The target is ribosomal RNA large subunit methyltransferase H from Flavobacteriales.

Target sequence: MKIELICIEKTKKIEYKNIIQDYLKRINRKLDLTINEITFANSKKQTRKSISTKQTNLIKRYINDKDYVVLLDEEGKSFSSINFSKWINQKISSRNTKCLKFIIGGPYGFDKKNFNLFHEKISFSKMTFSHQMIRIFVLEQIYRSLKIINNEPYHNE

Starting minibinder sequence: GVDFSAVDENMTDAAGRAMIYAYREVQRLRALRPSDADNREIRQLERDYRKVRIYRAALLAEQAQQ

Structure prediction before any mutation:
Amino acid sequence: MKIELICIEKTKKIEYKNIIQDYLKRINRKLDLTINEITFANSKKQTRKSISTKQTNLIKRYINDKDYVVLLDEEGKSFSSINFSKWINQKISSRNTKCLKFIIGGPYGFDKKNFNLFHEKISFSKMTFSHQMIRIFVLEQIYRSLKIINNEPYHNE
Amino acid sequence: GVDFSAVDENMTDAAGRAMIYAYREVQRLRALRPSDADNREIRQLERDYRKVRIYRAALLAEQAQQ
């Protein structure tokens, strides 16, 4: 099974790019994980609803029948690191899922009419983080999960 | 201003690295004569730092309970 992060817009902060690349390398020793950062051009004349609808339609292009699609959203189900490790281990072990996809929206979110696209909504914190921060936090939680599943120490802090 | 005393340059986790980044960038921007754009970036970095510090503290508290 593959894991894929689908993100609206590119990561701009250089240190966040560095963190992403570091965790991608570490994770890819055990799992096939990729990140797709979808470019989206905004205009000053577009409404928030128009932008949200267009972003939702872009995301649909990256969703297939056998995917399990998870929206990262602060209103989603809260997970501890241990519970997330159990949840992701179950998904990794599933025979019915080809790809586990984490969707990270942009500042305007997604059109609520299309929330049936997502099988689950999950959260790591009730605080509102920028979409770029959510990327580094989800990657770290996936890496922590691999260490927990394999009974390995996470880090030497 | 924001209290950066929780920054430890030896932190290696993603949240810790984000805290170090925010601290270093604020110090760099303040060391020069900051423009209005620089001051907007400083305020954003300080907001980011506060949230990440709270998130990191919660994550560490979870680990201590294992």

Every structure and binding outcome here comes from computation rather than experiment.

What is the expected binding outcome of putting Y21R and D48Y into the binder?

Prediction: Probably much weaker binding. In the starting design, our first template, Tyr21 rests against the target's Lys13 and Glu15, and Asp48 against its Met133. The mutant cannot be placed reliably on the target, so its contacts cannot tell us which mutation is responsible.

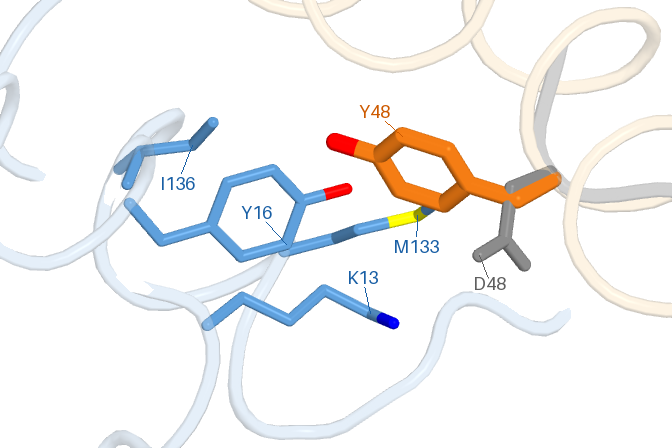
D48Y laid onto the earlier design's pose, with the old side chain gray, the new one orange, and target residues Lys13, Tyr16, Met133 and Ile136 blue. Throughout, dashed lines are the polar contacts of just the one model drawn; some don't hold up in repeat predictions, and the text doesn't count them.

How do T12H and L59Q affect recognition of the target?

Prediction: Recognition improves. On the binder's second helix, Leu59 simply leans on target Arg144, whereas Gln59 hydrogen-bonds to both Arg144 and Gln141. An amide plausibly suits this polar patch. In a binder loop, His12 settles against target Asn156, where Thr12 made only glancing contacts, so the credit could belong to either mutation. This mutant becomes the template.

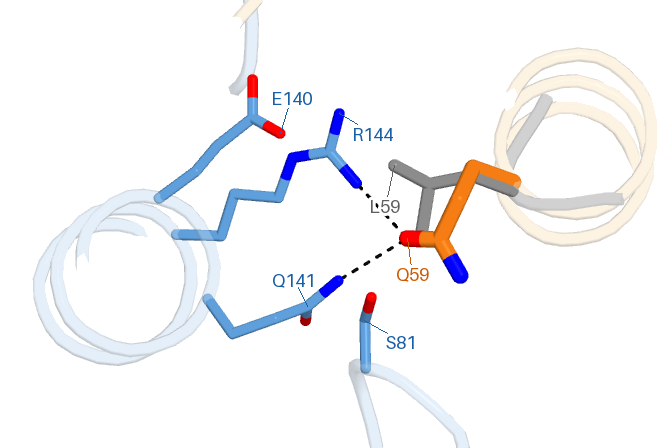
L59Q beside target Ser81, Glu140, Gln141 and Arg144.

Imagine the template with only D48W and Q59Y added. How would its affinity compare?

Prediction: Far lower affinity is expected. Large aromatics replace Asp48, next to target Met133, and Gln59, which hydrogen-bonds to target Gln141 and Arg144. Crowding is a possibility, but no trustworthy bound structure emerges to check it against.

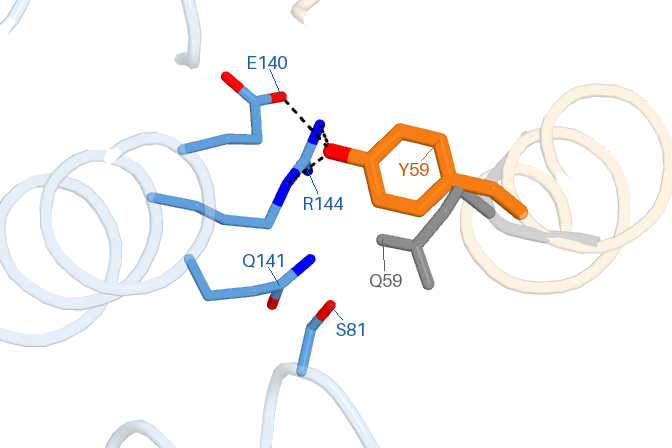
Q59Y with target Ser81, Glu140, Gln141 and Arg144.

Does the R17M and E62Y mutant retain, exceed or fall short of the template's binding?

Prediction: Its modelled binding falls far short. Binder Met17 keeps arginine's contact with target Ile19 but cannot form its salt bridges to Glu15 and Asp22. Binder Tyr62 still hydrogen-bonds to target Ser80 but loses glutamate's bond to the Ser81 backbone. The bond from binder Tyr55 to target Gln141 also disappears, and these polar losses together probably explain the drop.

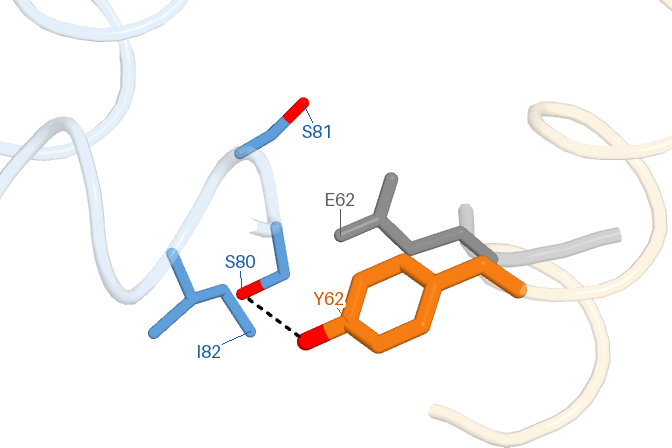
E62Y next to target Ser80, Ser81 and Ile82.

Is binding increased, decreased or unchanged by A14E and Q66D?

Prediction: Computed binding is sharply decreased. Binder Ala14 nestles against target Ile136 and Glu140, with its backbone bonded to the latter, while the binder's terminal Gln66 touches target Ile82. A glutamate at 14 might be both cramped and repelled by Glu140, though the mutant's placement is too uncertain to confirm this.

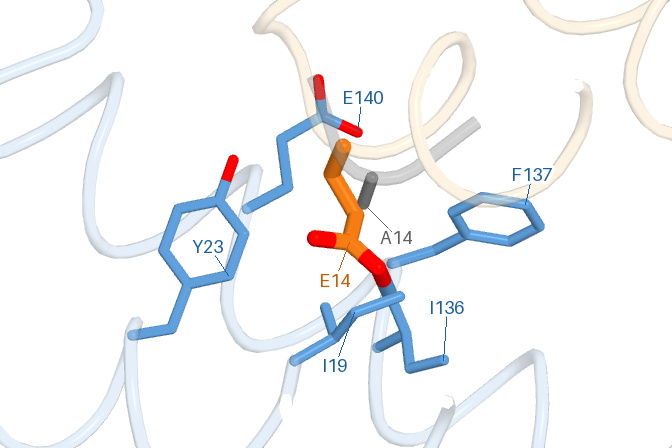
A14E among target Ile19, Tyr23, Ile136, Phe137 and Glu140.

What affinity change should we expect from A18L and D48E?

Prediction: An expected increase. On the binder's first helix, Ala18 hardly reaches the target, but Leu18 extends into a hydrophobic patch formed by target Tyr16, Ile19, Ile136 and Phe137. Binder Glu48, a carbon longer than aspartate, keeps the contact with target Met133 and adds a salt bridge to Lys13. Either gain could help, and both mutations join the template.

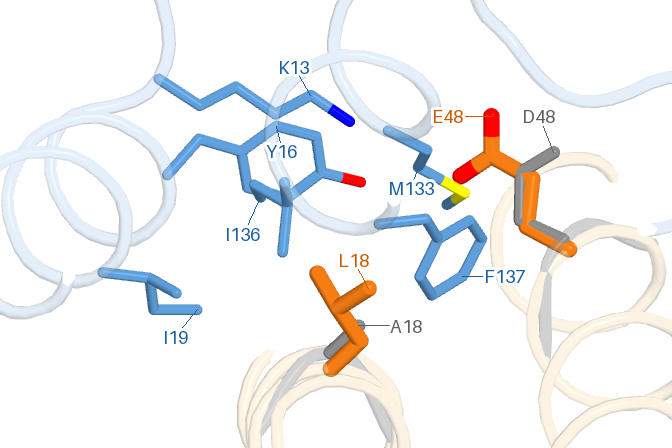
A18L and D48E with target Lys13, Tyr16, Ile19, Met133, Ile136 and Phe137.

What do A14N and E62V do to recognition?

Prediction: Recognition suffers badly. The backbone of binder Ala14 hydrogen-bonds to target Tyr23 and Glu140, while Asn14 bonds only to Tyr23. Binder Val62, short and nonpolar, gives up glutamate's hold on target Ser80 and Ser81. New hydrogen bonds from binder Glu48 and Tyr55 apparently cannot compensate.

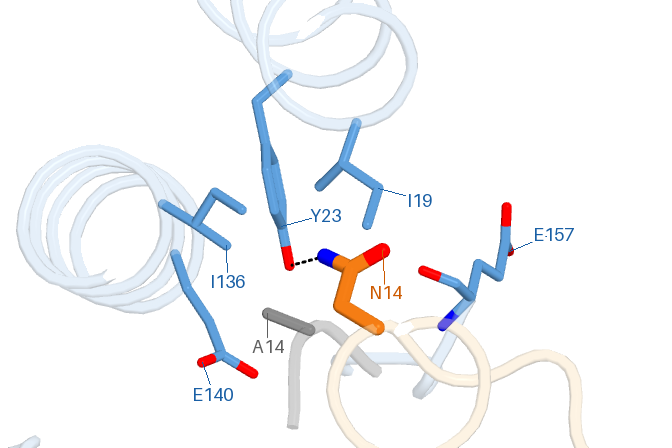
A14N near target Ile19, Tyr23, Ile136 and Glu140.

Suppose a binder differs from the template only by H12N and Y55I. Where does its affinity stand?

Prediction: Lower computed affinity. Binder Tyr55 lies against target Phe124, Ser125, Phe129 and Phe137 and hydrogen-bonds to Gln141. Ile55 touches target Ser125, Met127 and Phe129 but has neither ring nor hydroxyl, and binder Gln59 loses its own bond to Gln141. These losses seem to outweigh a new hydrogen bond from binder Asn12 to target Glu157.

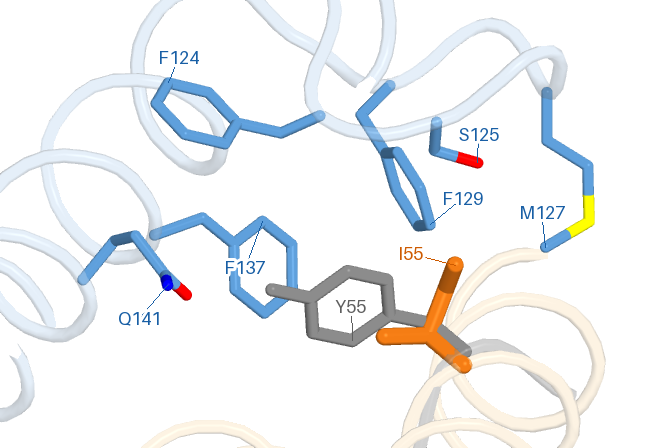
Y55I among target Phe124, Ser125, Met127, Phe129, Phe137 and Gln141.

With Y21F and E48A, does the binder match, beat or trail the template?

Prediction: It roughly matches it. Binder Phe21 covers target Lys13, Glu15 and Tyr16 just as tyrosine does, so the hydroxyl looks dispensable. Binder Ala48 loses the salt bridge to target Lys13 and only grazes Met133, which hints that Leu18 mattered more than Glu48 in their joint gain. The template stays as it is.

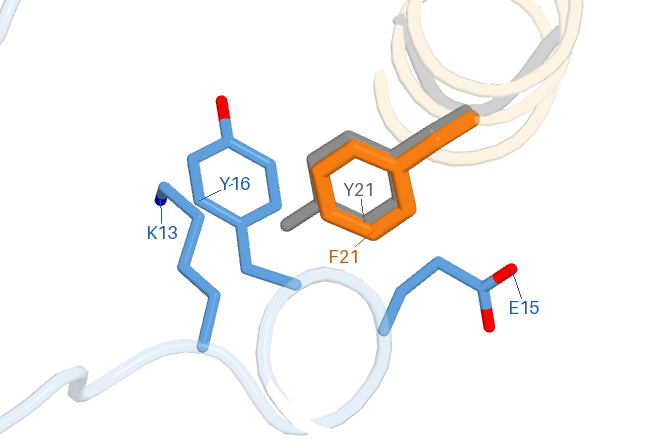
Y21F beside target Lys13, Glu15 and Tyr16.

How should we classify the effect of A14P and E48Y on binding?

Prediction: Modelled binding is decreased. Binder Pro14 touches target Ile19, Tyr23, Ile136 and Glu140, but alanine's backbone hydrogen bonds are gone, consistent with proline having no backbone NH. Binder Tyr48 trades the salt bridge to target Lys13 for contact with Phe129 and Ser130. The added packing seems not to repay the lost polar bonds.

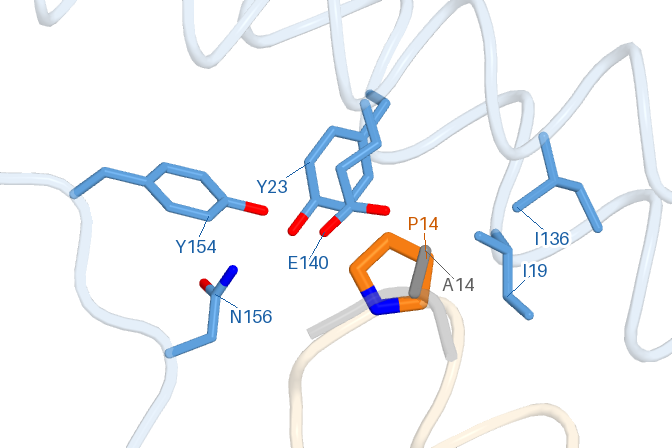
A14P with target Ile19, Tyr23, Ile136 and Glu140.

What is the expected affinity change for R17F with V52F?

Prediction: A computed decrease. Binder Phe17 forfeits the salt bridges to target Glu15 and Asp22. Binder Phe52 adds target Phe137 to valine's contacts with Phe129 and Met133, but binder Leu18 comes away from target Ile19 and Ile136. Lost charge pairing and disturbed packing may both contribute.

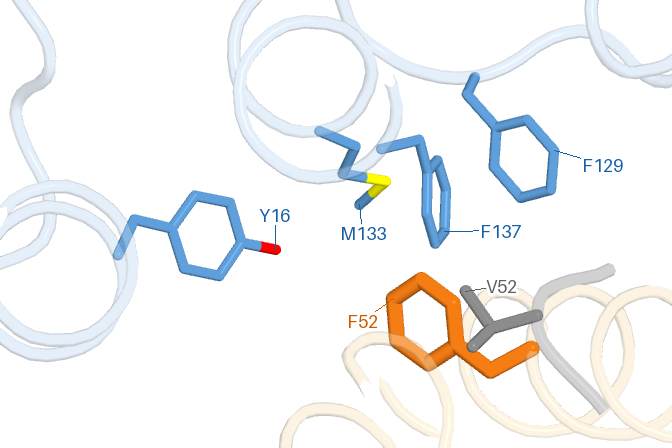
V52F near target Tyr16, Phe129, Met133 and Phe137.

How well does the binder recognise the target after H12T and L18Y?

Prediction: Recognition suffers. Binder Tyr18 keeps target Tyr16 and picks up Met133, but lets go of Ile19, Ile136 and Phe137. Binder Thr12 engages more than histidine does, hydrogen-bonding to the backbone of target Asn156 and Glu157. The likelier problem is therefore that a long, flat tyrosine fits the hydrophobic patch less well than leucine.

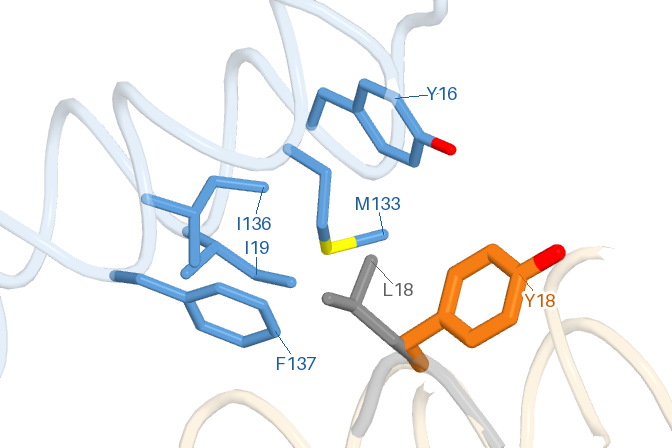
L18Y among target Tyr16, Ile19, Met133, Ile136 and Phe137.

Picture the template carrying Y21L and Q66K. How would the affinities compare?

Prediction: Comparable modelled affinity. Binder Leu21 still meets target Glu15 and Tyr16, though no longer Lys13, and binder Lys66 drops glutamine's contact with target Ile82. Neither the ring at 21 nor that terminal contact appears essential. Neither mutation is kept.

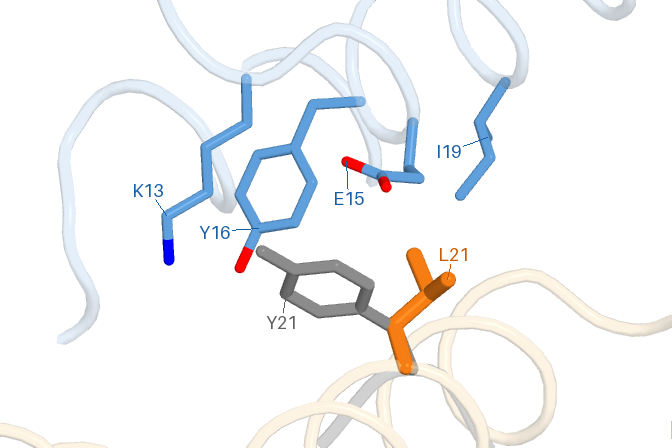
Y21L beside target Lys13, Glu15, Tyr16 and Ile19.

Does a mutant with R33P and Q59M retain, exceed or fall short of the template's binding?

Prediction: It is expected to retain it. Binder position 33 sits in a loop with no lasting target contact as either residue. Binder Met59 loses the hydrogen bond to target Gln141 and merely brushes that area, suggesting that this bond adds little here. The template is unchanged.

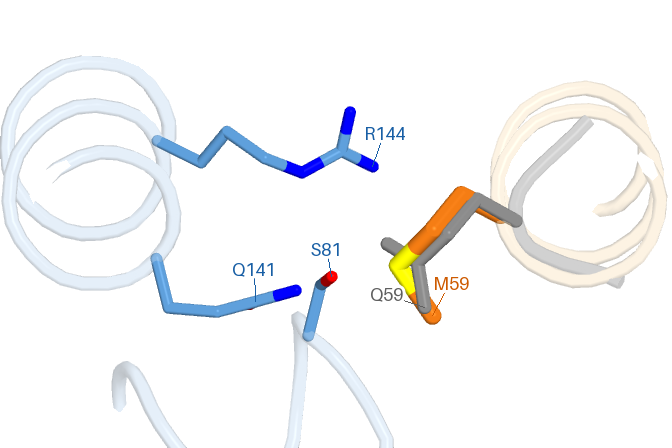
Q59M with target Ser81, Gln141 and Arg144.

Do A14I and E48D raise binding, lower it or leave it alone?

Prediction: They lower computed binding greatly. Binder Ile14 gains contact with target Ile19 and Ile136 but loses the backbone hydrogen bonds to Tyr23 and Glu140, perhaps because its branched side chain holds the helix away. Binder Asp48 lacks the salt bridge to target Lys13, but so did the tolerated Ala48, so suspicion falls mainly on Ile14.

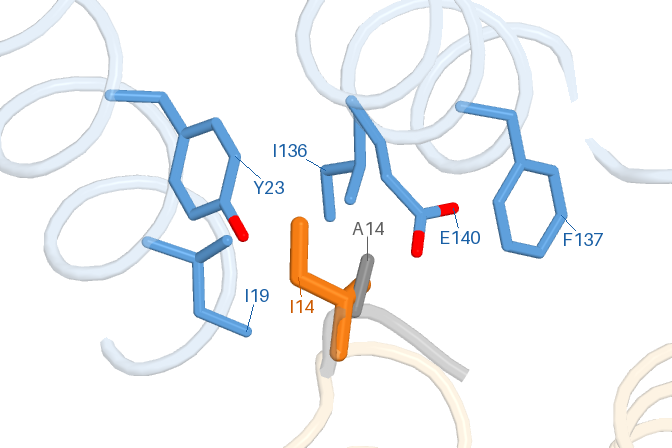
A14I among target Ile19, Tyr23, Ile136, Phe137 and Glu140.

What binding outcome is expected when A14I is paired with Y55L?

Prediction: Probably greatly diminished binding. Binder Ile14 again loses alanine's backbone bonds. Binder Leu55 keeps target Phe129 and Phe137 but gives up Phe124, Ser125 and the hydrogen bond to Gln141. Binder Arg17 also parts from target Ile19 and Asp22, so the damage seems to involve both helices.

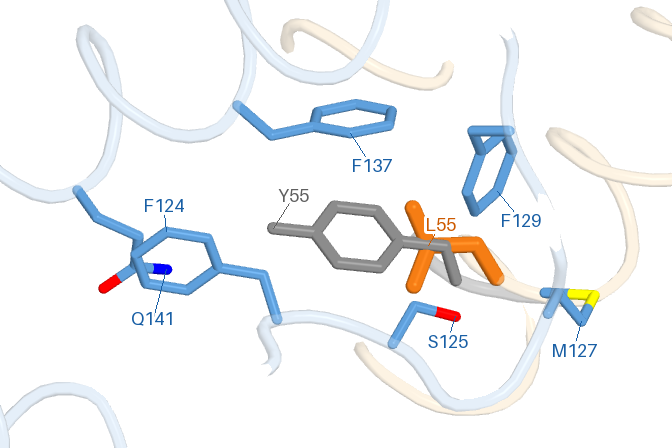
Y55L near target Phe124, Ser125, Phe129, Phe137 and Gln141.

What effect do H12S and E48M have on recognition?

Prediction: Recognition looks essentially the same. Binder Ser12, like histidine, only skims the target. Binder Met48 stays against target Met133 without the salt bridge to Lys13, further evidence that this charge pair is optional. Neither mutation is carried forward.

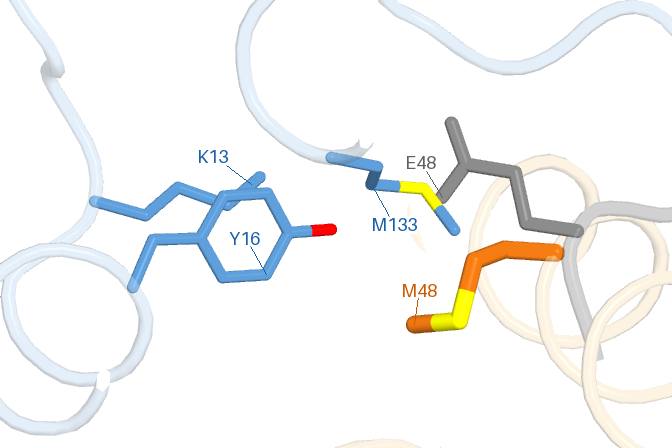
E48M beside target Lys13, Tyr16 and Met133.

What change in affinity is expected from H12Y and E62Q?

Prediction: None to speak of. Binder Tyr12 rests on target Tyr154 and Asn156, a closer contact than histidine makes. Binder Gln62 loses the hydrogen bond to target Ser80 but keeps the one to the Ser81 backbone, which may matter more than having a negative charge. The template stands.

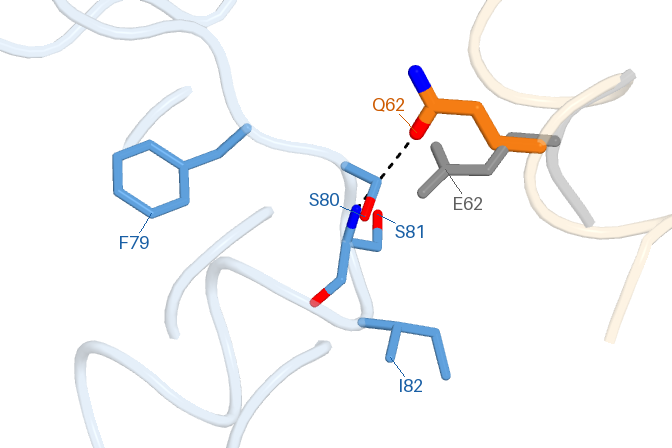
E62Q with target Phe79, Ser80, Ser81 and Ile82.

The best design overall carries T12H, A18L, D48E and L59Q. It has a confidently modelled interface and is predicted to bind far better than the starting design.

Final sequence: GVDFSAVDENMHDAAGRLMIYAYREVQRLRALRPSDADNREIRQLEREYRKVRIYRAAQLAEQAQQ

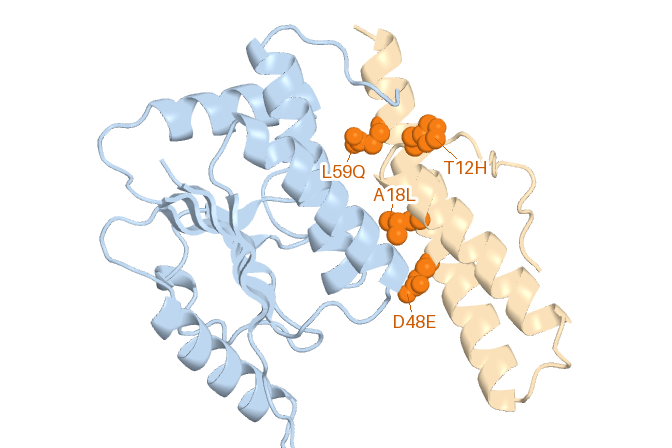
The whole final complex, with the target pale blue, the binder pale orange, and side chains that differ from the start as orange spheres.

So what does this target want from a binder? Mutations came in pairs, so each position's role is an inference. On the binder's first helix, the predictions favor a small alanine at 14, whose backbone can bond to target Tyr23 and Glu140. They also favor arginine at 17 to pair with target Glu15 and Asp22, and leucine at 18 to fill the patch formed by target Tyr16, Ile19, Ile136 and Phe137.

On the second helix, they favor tyrosine at 55, with its ring among the target's phenylalanines and a hydrogen bond to Gln141, and glutamate or glutamine at 62 to reach the backbone of target Ser81. Binder Lys51, Val52 and Ile54 cover the target's surface around Met127, Phe129 and Met133, although 51 and 54 were never varied.

Binder positions 12, 21, 48, 59 and 66 look more forgiving, each accepting some substitutions. The predictions argue against anything larger than alanine at 14, removing the charge at 17, aliphatic replacements at 55, and valine or tyrosine at 62. Extra bulk also calls for caution, since every mutant with a new aromatic at 18, 48, 52 or 59 is predicted to bind less well than its template.